# A helical minibinder against a Knr4/Smi1-like protein

The starting design is a three-helix, 68-residue minibinder, modelled against a Knr4/Smi1-like domain-containing protein from Bacillales.

Starting design: MTKEEVKQKALEAIDDYAENYDKLTPKERYARRKQILEYNRQLLQLGASDEELDYFRDLMYEAFIVNQ

Target: MRYNNIKSLIRDNASSHSFEALSEAEIKRELEVEGIPEDYIAFLREVGYGTVNRNDFNFYSGLVEVDEILGHLYDEDSHPELKDVLLFGDNFAGDAVGFLITDNWAIVEIWHDDNLSINPREEATFEEFVITIF

Backbone model:
Amino acid sequence: MRYNNIKSLIRDNASSHSFEALSEAEIKRELEVEGIPEDYIAFLREVGYGTVNRNDFNFYSGLVEVDEILGHLYDEDSHPELKDVLLFGDNFAGDAVGFLITDNWAIVEIWHDDNLSINPREEATFEEFVITIF
Amino acid sequence: MTKEEVKQKALEAIDDYAENYDKLTPKERYARRKQILEYNRQLLQLGASDEELDYFRDLMYEAFIVNQ
Repeated sequence: MRYNNIKSLIRDNASSHSFEALSEAEIKRELEVEGIPEDYIAFLREVGYGTVNRNDFNFYSGLVEVDEILGHLYDEDSHPELKDVLLFGDNFAGDAVGFLITDNWAIVEIWHDDNLSINPREEATFEEFVITIF
Repeated sequence: MTKEEVKQKALEAIDDYAENYDKLTPKERYARRKQILEYNRQLLQLGASDEELDYFRDLMYEAFIVNQ
């Protein structure tokens, strides 16, 4: 399995991390997203969704469009590129993290107080990002 | 650092962020938010109670989201 070390960290620190499993139906629904990264799907299957270090980061139970999380700040005419972003979590500070589909699913952050600017992360893969969070 | 020292540093950082928000660039604001979130991890590792962590979360929410 891809995330055995992460699962051990969660198990060994259960008071700090709160994760729930997804059903097979929920996983199948996410698989309908064309091109969805295999390491992200594996995370949903093996680890699930939830909160890391209580207040540090929250992984969603699937990919979410920007307007669902930041809709009060979202103006489609002002932010046409945000329709190509699918979010997988946020940092509890108003900054969301996701994939930019049109840039080979590169991992990006959306900064809520910078006109929803798209800011690339250094990690090349979702798995690499996960390692930085735990 | 001790838990109490981290709590004091976190409070000072939150106050300084709120006071200087308008003077910071977006990149500087983000860097400050990351630093403040790191204090949350430190408090957890130093055994902060649920009440202490909830209080800190509420202060962060006010500074980062409500009082922009």

Helices 2 and 3 lie across a target surface made mostly of loops. At one end, binder Arg33 pairs with target Asp95 and Asp113, while binder Pro26 and Tyr30 rest against target Trp111. Nearby, binder Phe64 and Ile65 meet target Ala93 and His112. At the other end, binder Asn40 hydrogen-bonds to the target segment from Asn53 to Asp56, and binder Asp50 and Asp54 pair with target Arg54.

The structures and the effects on binding are computed estimates, plausible but unmeasured. Each mutant is built on, and compared with, the best design so far, called the template.

## Phenylalanine in place of Tyr21

With phenylalanine in place of Tyr21 in helix 1, predicted binding is about the same. Removing the hydroxyl costs a hydrogen bond to target Asp113, but the ring still rests against that residue, so the bond appears dispensable. The template keeps tyrosine.

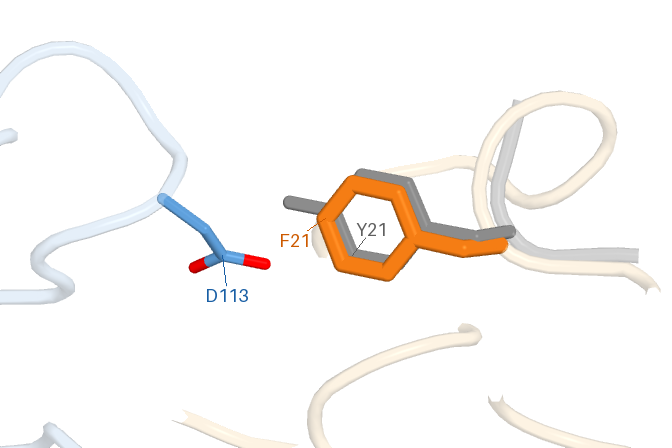
Phenylalanine (orange) in place of binder Tyr21 (gray), with target Asp113 (blue). Only one of the repeated predictions is pictured each time, with dashes for its possible hydrogen bonds; a bond that most other predictions lack is treated as absent in the text.

## Histidine in place of Tyr30

Histidine in place of Tyr30 in helix 2 scores above the template and is carried forward. The smaller ring keeps the hydrogen bond to target Glu109 and the contact with target Trp111, but no longer presses against target Asp95. Target Asp113 also trades its hydrogen bond from binder Tyr21 for a salt bridge with binder Arg29. A compact, polar ring may fit this acidic patch more comfortably.

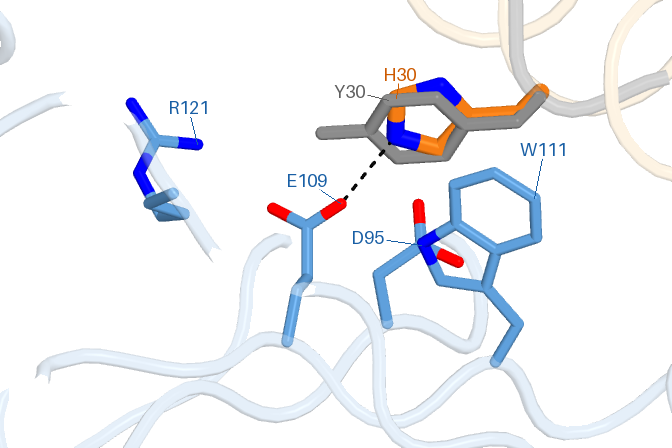
Histidine in place of binder Tyr30, with target Asp95, Glu109, Trp111 and Arg121.

## Glutamine in place of Arg41

The mutant with glutamine in place of Arg41 in helix 2 scores level with the template, which stays unchanged. A salt bridge to target Asp56 gives way to faint contact with target Asn53 and Asp56. Shifts elsewhere, including a new hydrogen bond from binder His30 to target Asp95, may offset the loss.

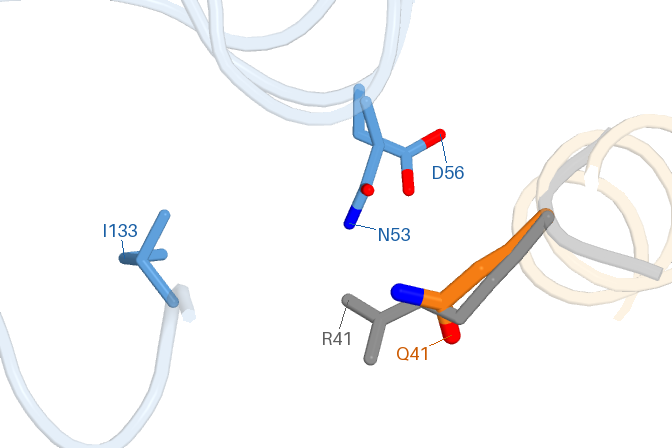
Glutamine in place of binder Arg41, with target Asn53, Asp56 and Ile133.

## Asparagine in place of Leu44

Asparagine in place of Leu44 in helix 2 is expected to reduce affinity, so leucine stays. Leucine lies against target Ser16 and Asn53, whereas asparagine hydrogen-bonds to them. An amide must shed water to make such bonds, and here they may not repay the lost nonpolar contact.

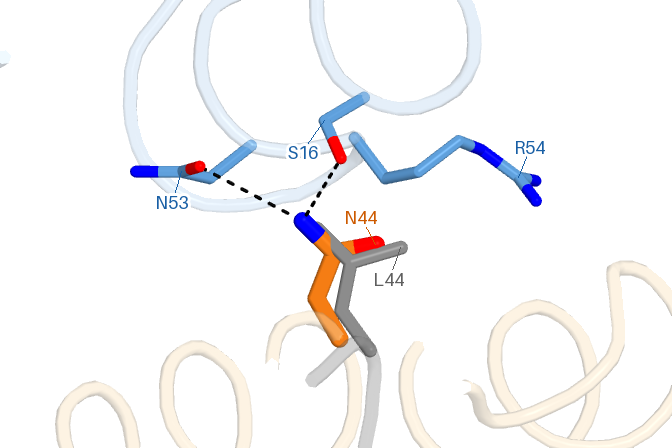
Asparagine in place of binder Leu44, with target Ser16, Asn53 and Arg54.

## Lysine in place of Leu37

With lysine in place of Leu37 in helix 2, predicted binding is stronger, and this mutant becomes the template. Lysine preserves leucine's contact with target Asn91 and adds hydrogen bonds to the target backbone at Asn55 and Asn91. Its hydrocarbon stem probably stands in for leucine while its amino group reaches carbonyl oxygens that leucine cannot satisfy.

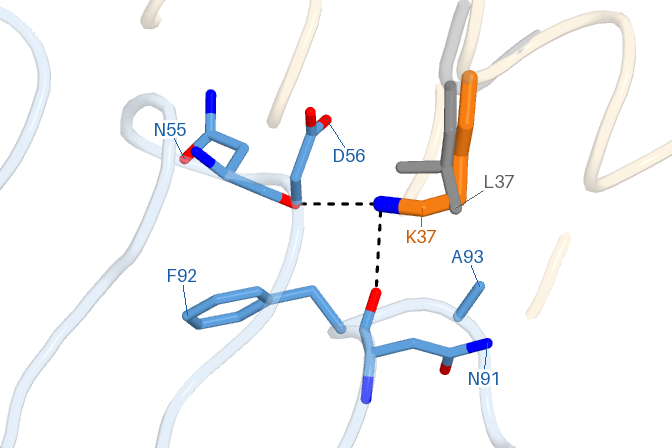
Lysine in place of binder Leu37, with target Asn55, Asp56, Asn91, Phe92 and Ala93.

## Serine in place of Arg57, asparagine in place of Phe64

Serine in place of Arg57 and asparagine in place of Phe64, both in helix 3, together score far below the template and are discarded. In the template, Arg57 leans on target Asn55, while Phe64 covers target Ala93 and makes a backbone hydrogen bond to target His112. The mutant cannot be placed reliably on the target, so its contacts are unknown. Loss of side-chain bulk is a plausible cause, but neither edit can be singled out.

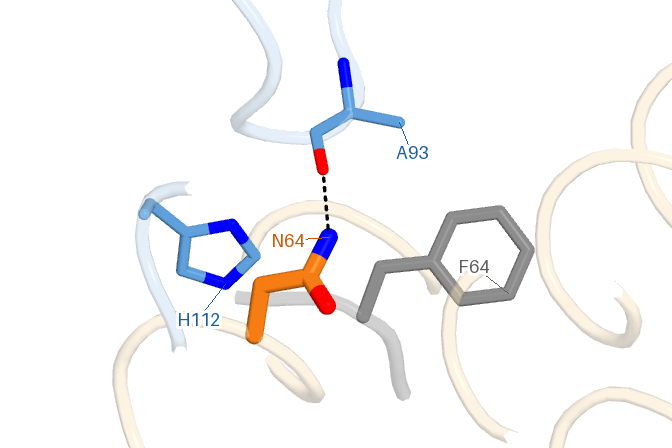
Asparagine in place of binder Phe64, with target Ala93 and His112.

## Aspartate in place of Pro26

Aspartate in place of Pro26, early in helix 2, underperforms in silico and is dropped. Proline sits against target Trp111 and Asp114. Aspartate loses the tryptophan contact and brings its negative charge close to target Asp114. Repulsion and lost packing probably outweigh a new hydrogen bond between binder His30 and target Trp111.

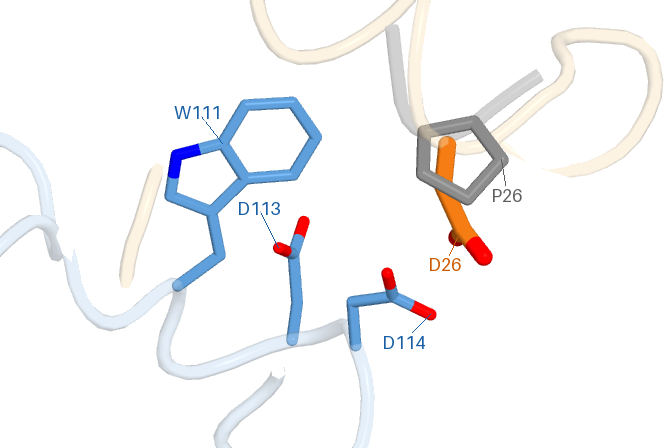
Aspartate in place of binder Pro26, with target Trp111, Asp113 and Asp114.

## Asparagine in place of Gln68

Asparagine in place of Gln68 leaves expected affinity essentially unchanged and is not adopted. This terminal residue has no consistent target contact in the template, and the shorter amide only grazes target His112. The chain end seems to contribute little.

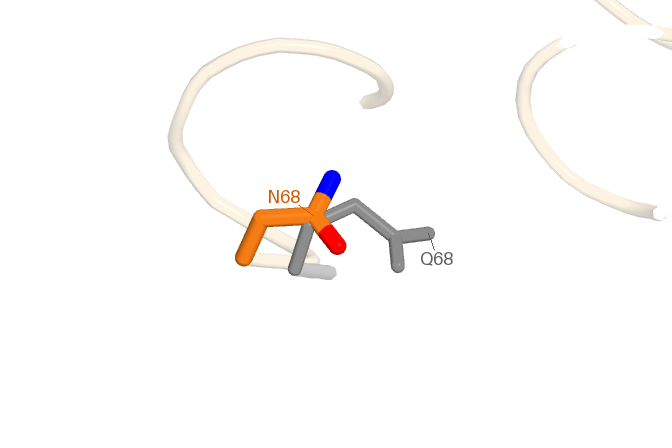
Asparagine in place of binder Gln68, with no target residue near enough to be drawn.

## Tryptophan in place of His30, asparagine in place of Arg57

With tryptophan in place of His30 and asparagine in place of Arg57, predicted binding is weaker, and neither edit is kept. Tryptophan still engages target Glu109 and Trp111 but lacks the hydrogen bond that histidine makes to target Asp95 in this template. Asparagine hydrogen-bonds to target Asn55, where arginine lay against it. Binder Arg33 and Asn40 also lose hydrogen bonds, to the target's Ala93 backbone and Asp56 respectively. Either edit, or both, could be unsettling the fit.

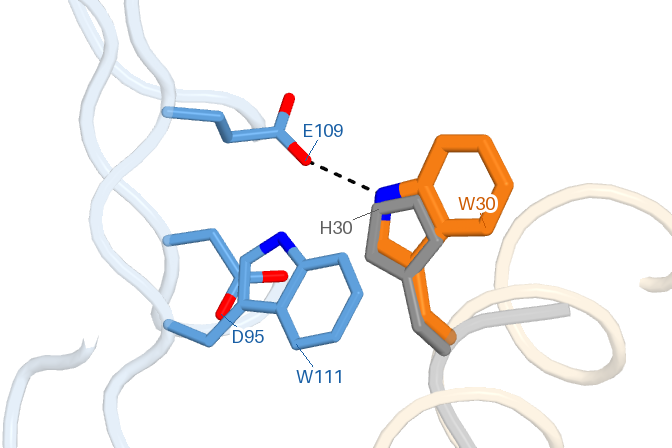
Tryptophan in place of binder His30, with target Asp95, Glu109 and Trp111.

## Glutamine in place of Phe64

Glutamine in place of Phe64 is expected to reduce affinity greatly, so phenylalanine remains. The packing against target Ala93 and the backbone hydrogen bond to target His112 dwindle to glancing contacts. Farther away, binder Asn40 loses its hydrogen bonds to target Asn55 and Asp56. This single edit suggests that a broad, nonpolar ring over the small alanine helps seat the whole binder, which also fits the earlier mutant carrying asparagine here.

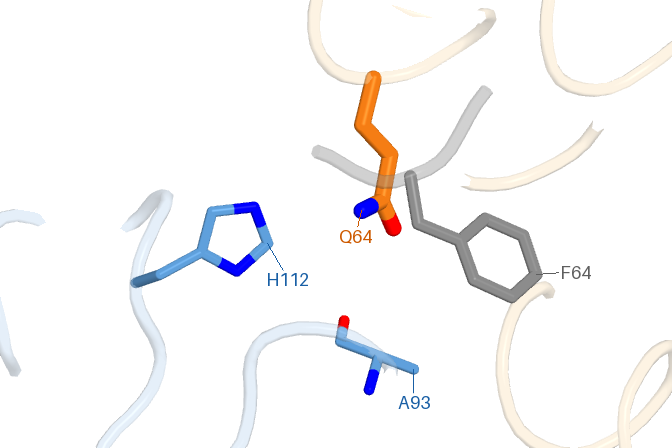
Glutamine in place of binder Phe64, with target Ala93 and His112.

## Leucine in place of Arg29

Leucine in place of Arg29 in helix 2 performs much like the template in silico and is not carried forward. Both side chains only brush target Asp113, which may be why the charge matters little. Binder Tyr21 loses its hydrogen bond to that aspartate, and binder Pro26 its contact with target Trp111, without evident cost.

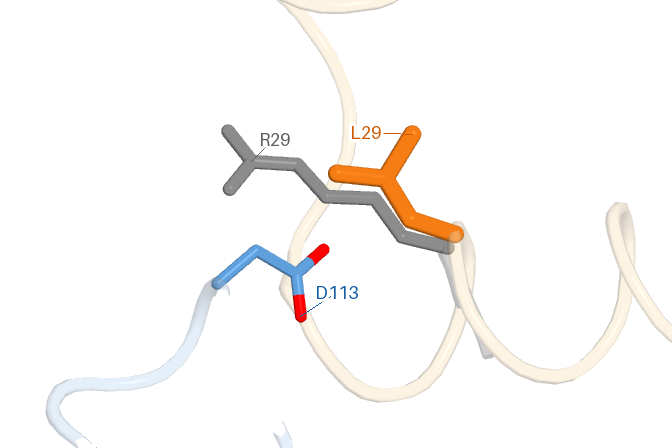
Leucine in place of binder Arg29, with target Asp113.

## Isoleucine in place of Ala10, glutamate in place of Lys27

The mutant with isoleucine in place of Ala10 and glutamate in place of Lys27 outperforms the template in silico and replaces it. Position 10, in helix 1, has no lasting target contact before or after. In helix 2, glutamate settles against target Trp111, which lysine only skimmed. The gain could come from that contact or from an effect of isoleucine on the binder's own fold, and this mutant cannot separate the two.

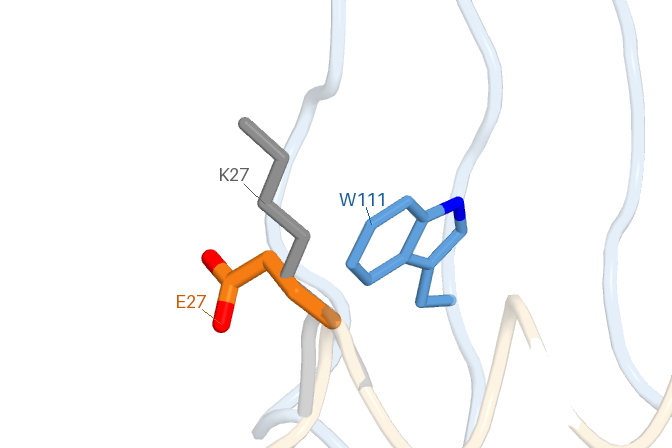
Glutamate in place of binder Lys27, with target Trp111.

## Lysine in place of Arg33, asparagine in place of Leu44

Lysine in place of Arg33, combined with asparagine in place of Leu44, scores below the template, and both helix 2 edits are dropped. Lysine holds on to the target's Ala93 backbone and Asp113 but loses the salt bridge to target Asp95, perhaps because it lacks arginine's broad, forked tip. Asparagine again swaps packing for hydrogen bonding at target Asn53. That edit was already unfavorable alone, so lysine's share is uncertain.

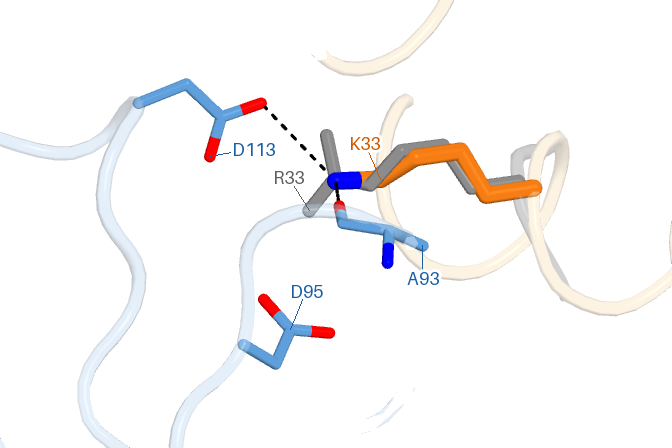
Lysine in place of binder Arg33, with target Ala93, Asp95 and Asp113.

## Histidine in place of Leu53

With histidine in place of Leu53 in helix 3, predicted binding is weaker, and the template stands. Both residues lie against target Arg54, but the surroundings shift. Despite some new contacts elsewhere, binder Lys37 and Asn40 lose hydrogen bonds to target Asn55, and binder Leu44 leaves target Asn53. A rigid, polar ring may fit this loop less well than leucine.

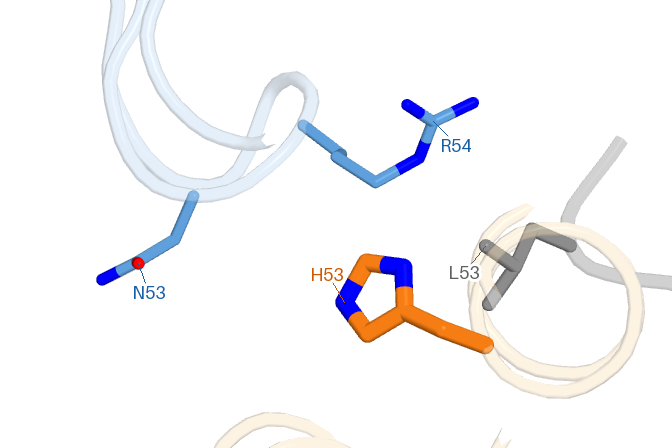
Histidine in place of binder Leu53, with target Asn53 and Arg54.

## Glutamine in place of Glu27

Glutamine in place of Glu27 makes no appreciable difference to predicted binding, so glutamate stays. The neutral amide rests on target Trp111 as the acid does, suggesting that negative charge is unnecessary here.

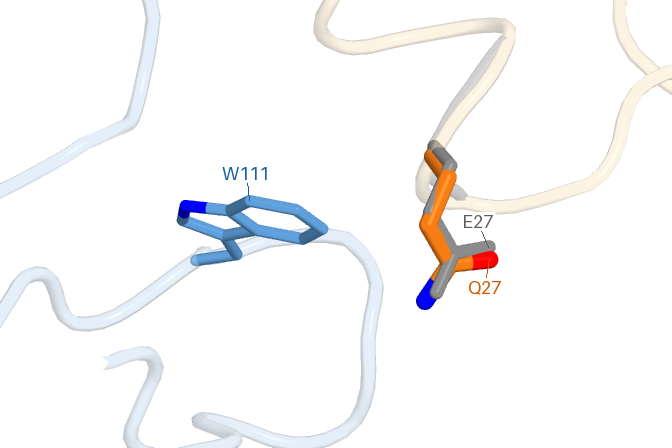
Glutamine in place of binder Glu27, with target Trp111.

## Asparagine in place of Glu27

Asparagine in place of Glu27 scores on a par with the template, which is retained. Contact with target Trp111 survives the shorter side chain, so the position appears to allow some variation in length as well as charge.

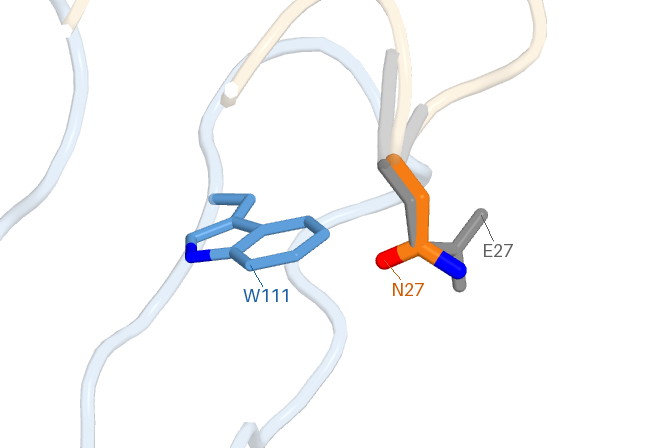
Asparagine in place of binder Glu27, with target Trp111.

## Valine in place of Ile65

Valine in place of Ile65 in helix 3 underperforms in silico and is set aside. Isoleucine touches target Ala93 and His112, whereas valine, one carbon smaller, reaches only the alanine. The extra nonpolar bulk probably helps fill the space between these loops.

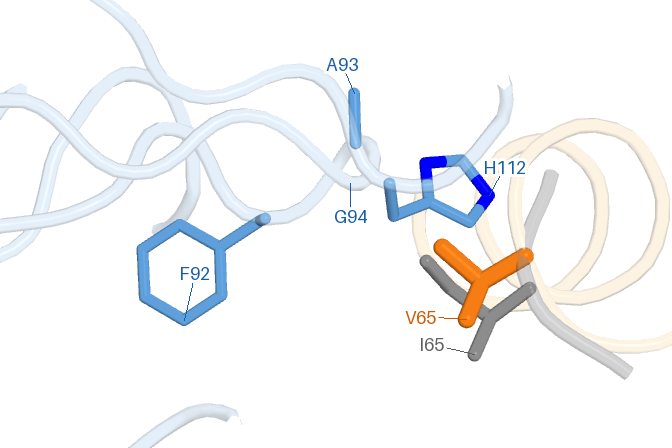
Valine in place of binder Ile65, with target Phe92, Ala93, Gly94 and His112.

## Glutamate in place of Lys34

Glutamate in place of Lys34 in helix 2 is expected to enhance affinity and joins the template. Lysine has no stable target contact, while glutamate lies near the like-charged target Asp95. Binder Arg41 gains packing against target Asp56, but binder His30 and Lys37 lose hydrogen bonds to the target's Asp95 and Asn55 backbone respectively. These contacts do not explain the gain.

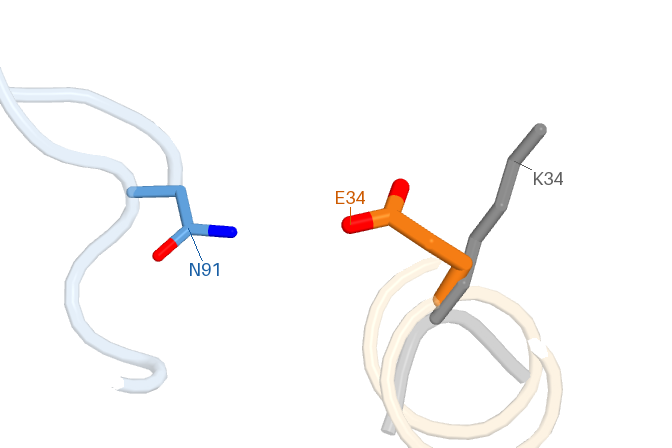
Glutamate in place of binder Lys34, with target Asn91.

## The resulting design

The best design carries isoleucine in place of Ala10, glutamate in place of Lys27, histidine in place of Tyr30, glutamate in place of Lys34 and lysine in place of Leu37. It scores far above the starting design, and its interface is predicted with confidence.

Final design: MTKEEVKQKILEAIDDYAENYDKLTPEERHARREQIKEYNRQLLQLGASDEELDYFRDLMYEAFIVNQ

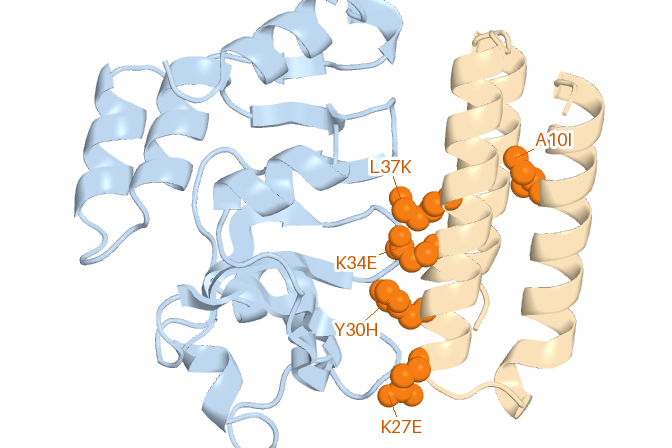
The whole final complex, with the target in pale blue, the binder in pale orange and the side chains that differ from the start as orange spheres.

## What this target wants from a binder

The predictions favor hydrogen-bond donors and well-placed positive charge along helix 2. A compact histidine at binder position 30 suits target Glu109 and Trp111, and a lysine at 37 reaches the target's Asp56 and Asn91 backbone. Binder Arg33 bridges target Asp95 and Asp113, though its value is never isolated. Binder Asn40 at target Asn55, and binder Asp50 and Asp54 at target Arg54, complete the polar network but are untested.

Although this surface is largely polar, the predictions also favor nonpolar side chains against it. The clearest case is binder Phe64 over target Ala93, supported by binder Ile65. Binder Leu44 and Leu53 suit target Asn53 and Arg54, and binder Pro26 suits target Trp111 and Asp114. Binder positions 21, 27, 29, 41 and 68 tolerate the replacements tried. Binder Ile10 and Glu34 belong to favored mutants, but their contacts supply no rule.

The predictions disfavor an amide at binder position 64 above all. They also weigh against a smaller side chain at 65, an acid at 26 beside target Asp114, and polar replacements for the leucines at 44 and 53. A new hydrogen bond appears most useful when it adds to existing packing, as when lysine enters position 37, and can be a poor trade when it displaces that packing, as at 44.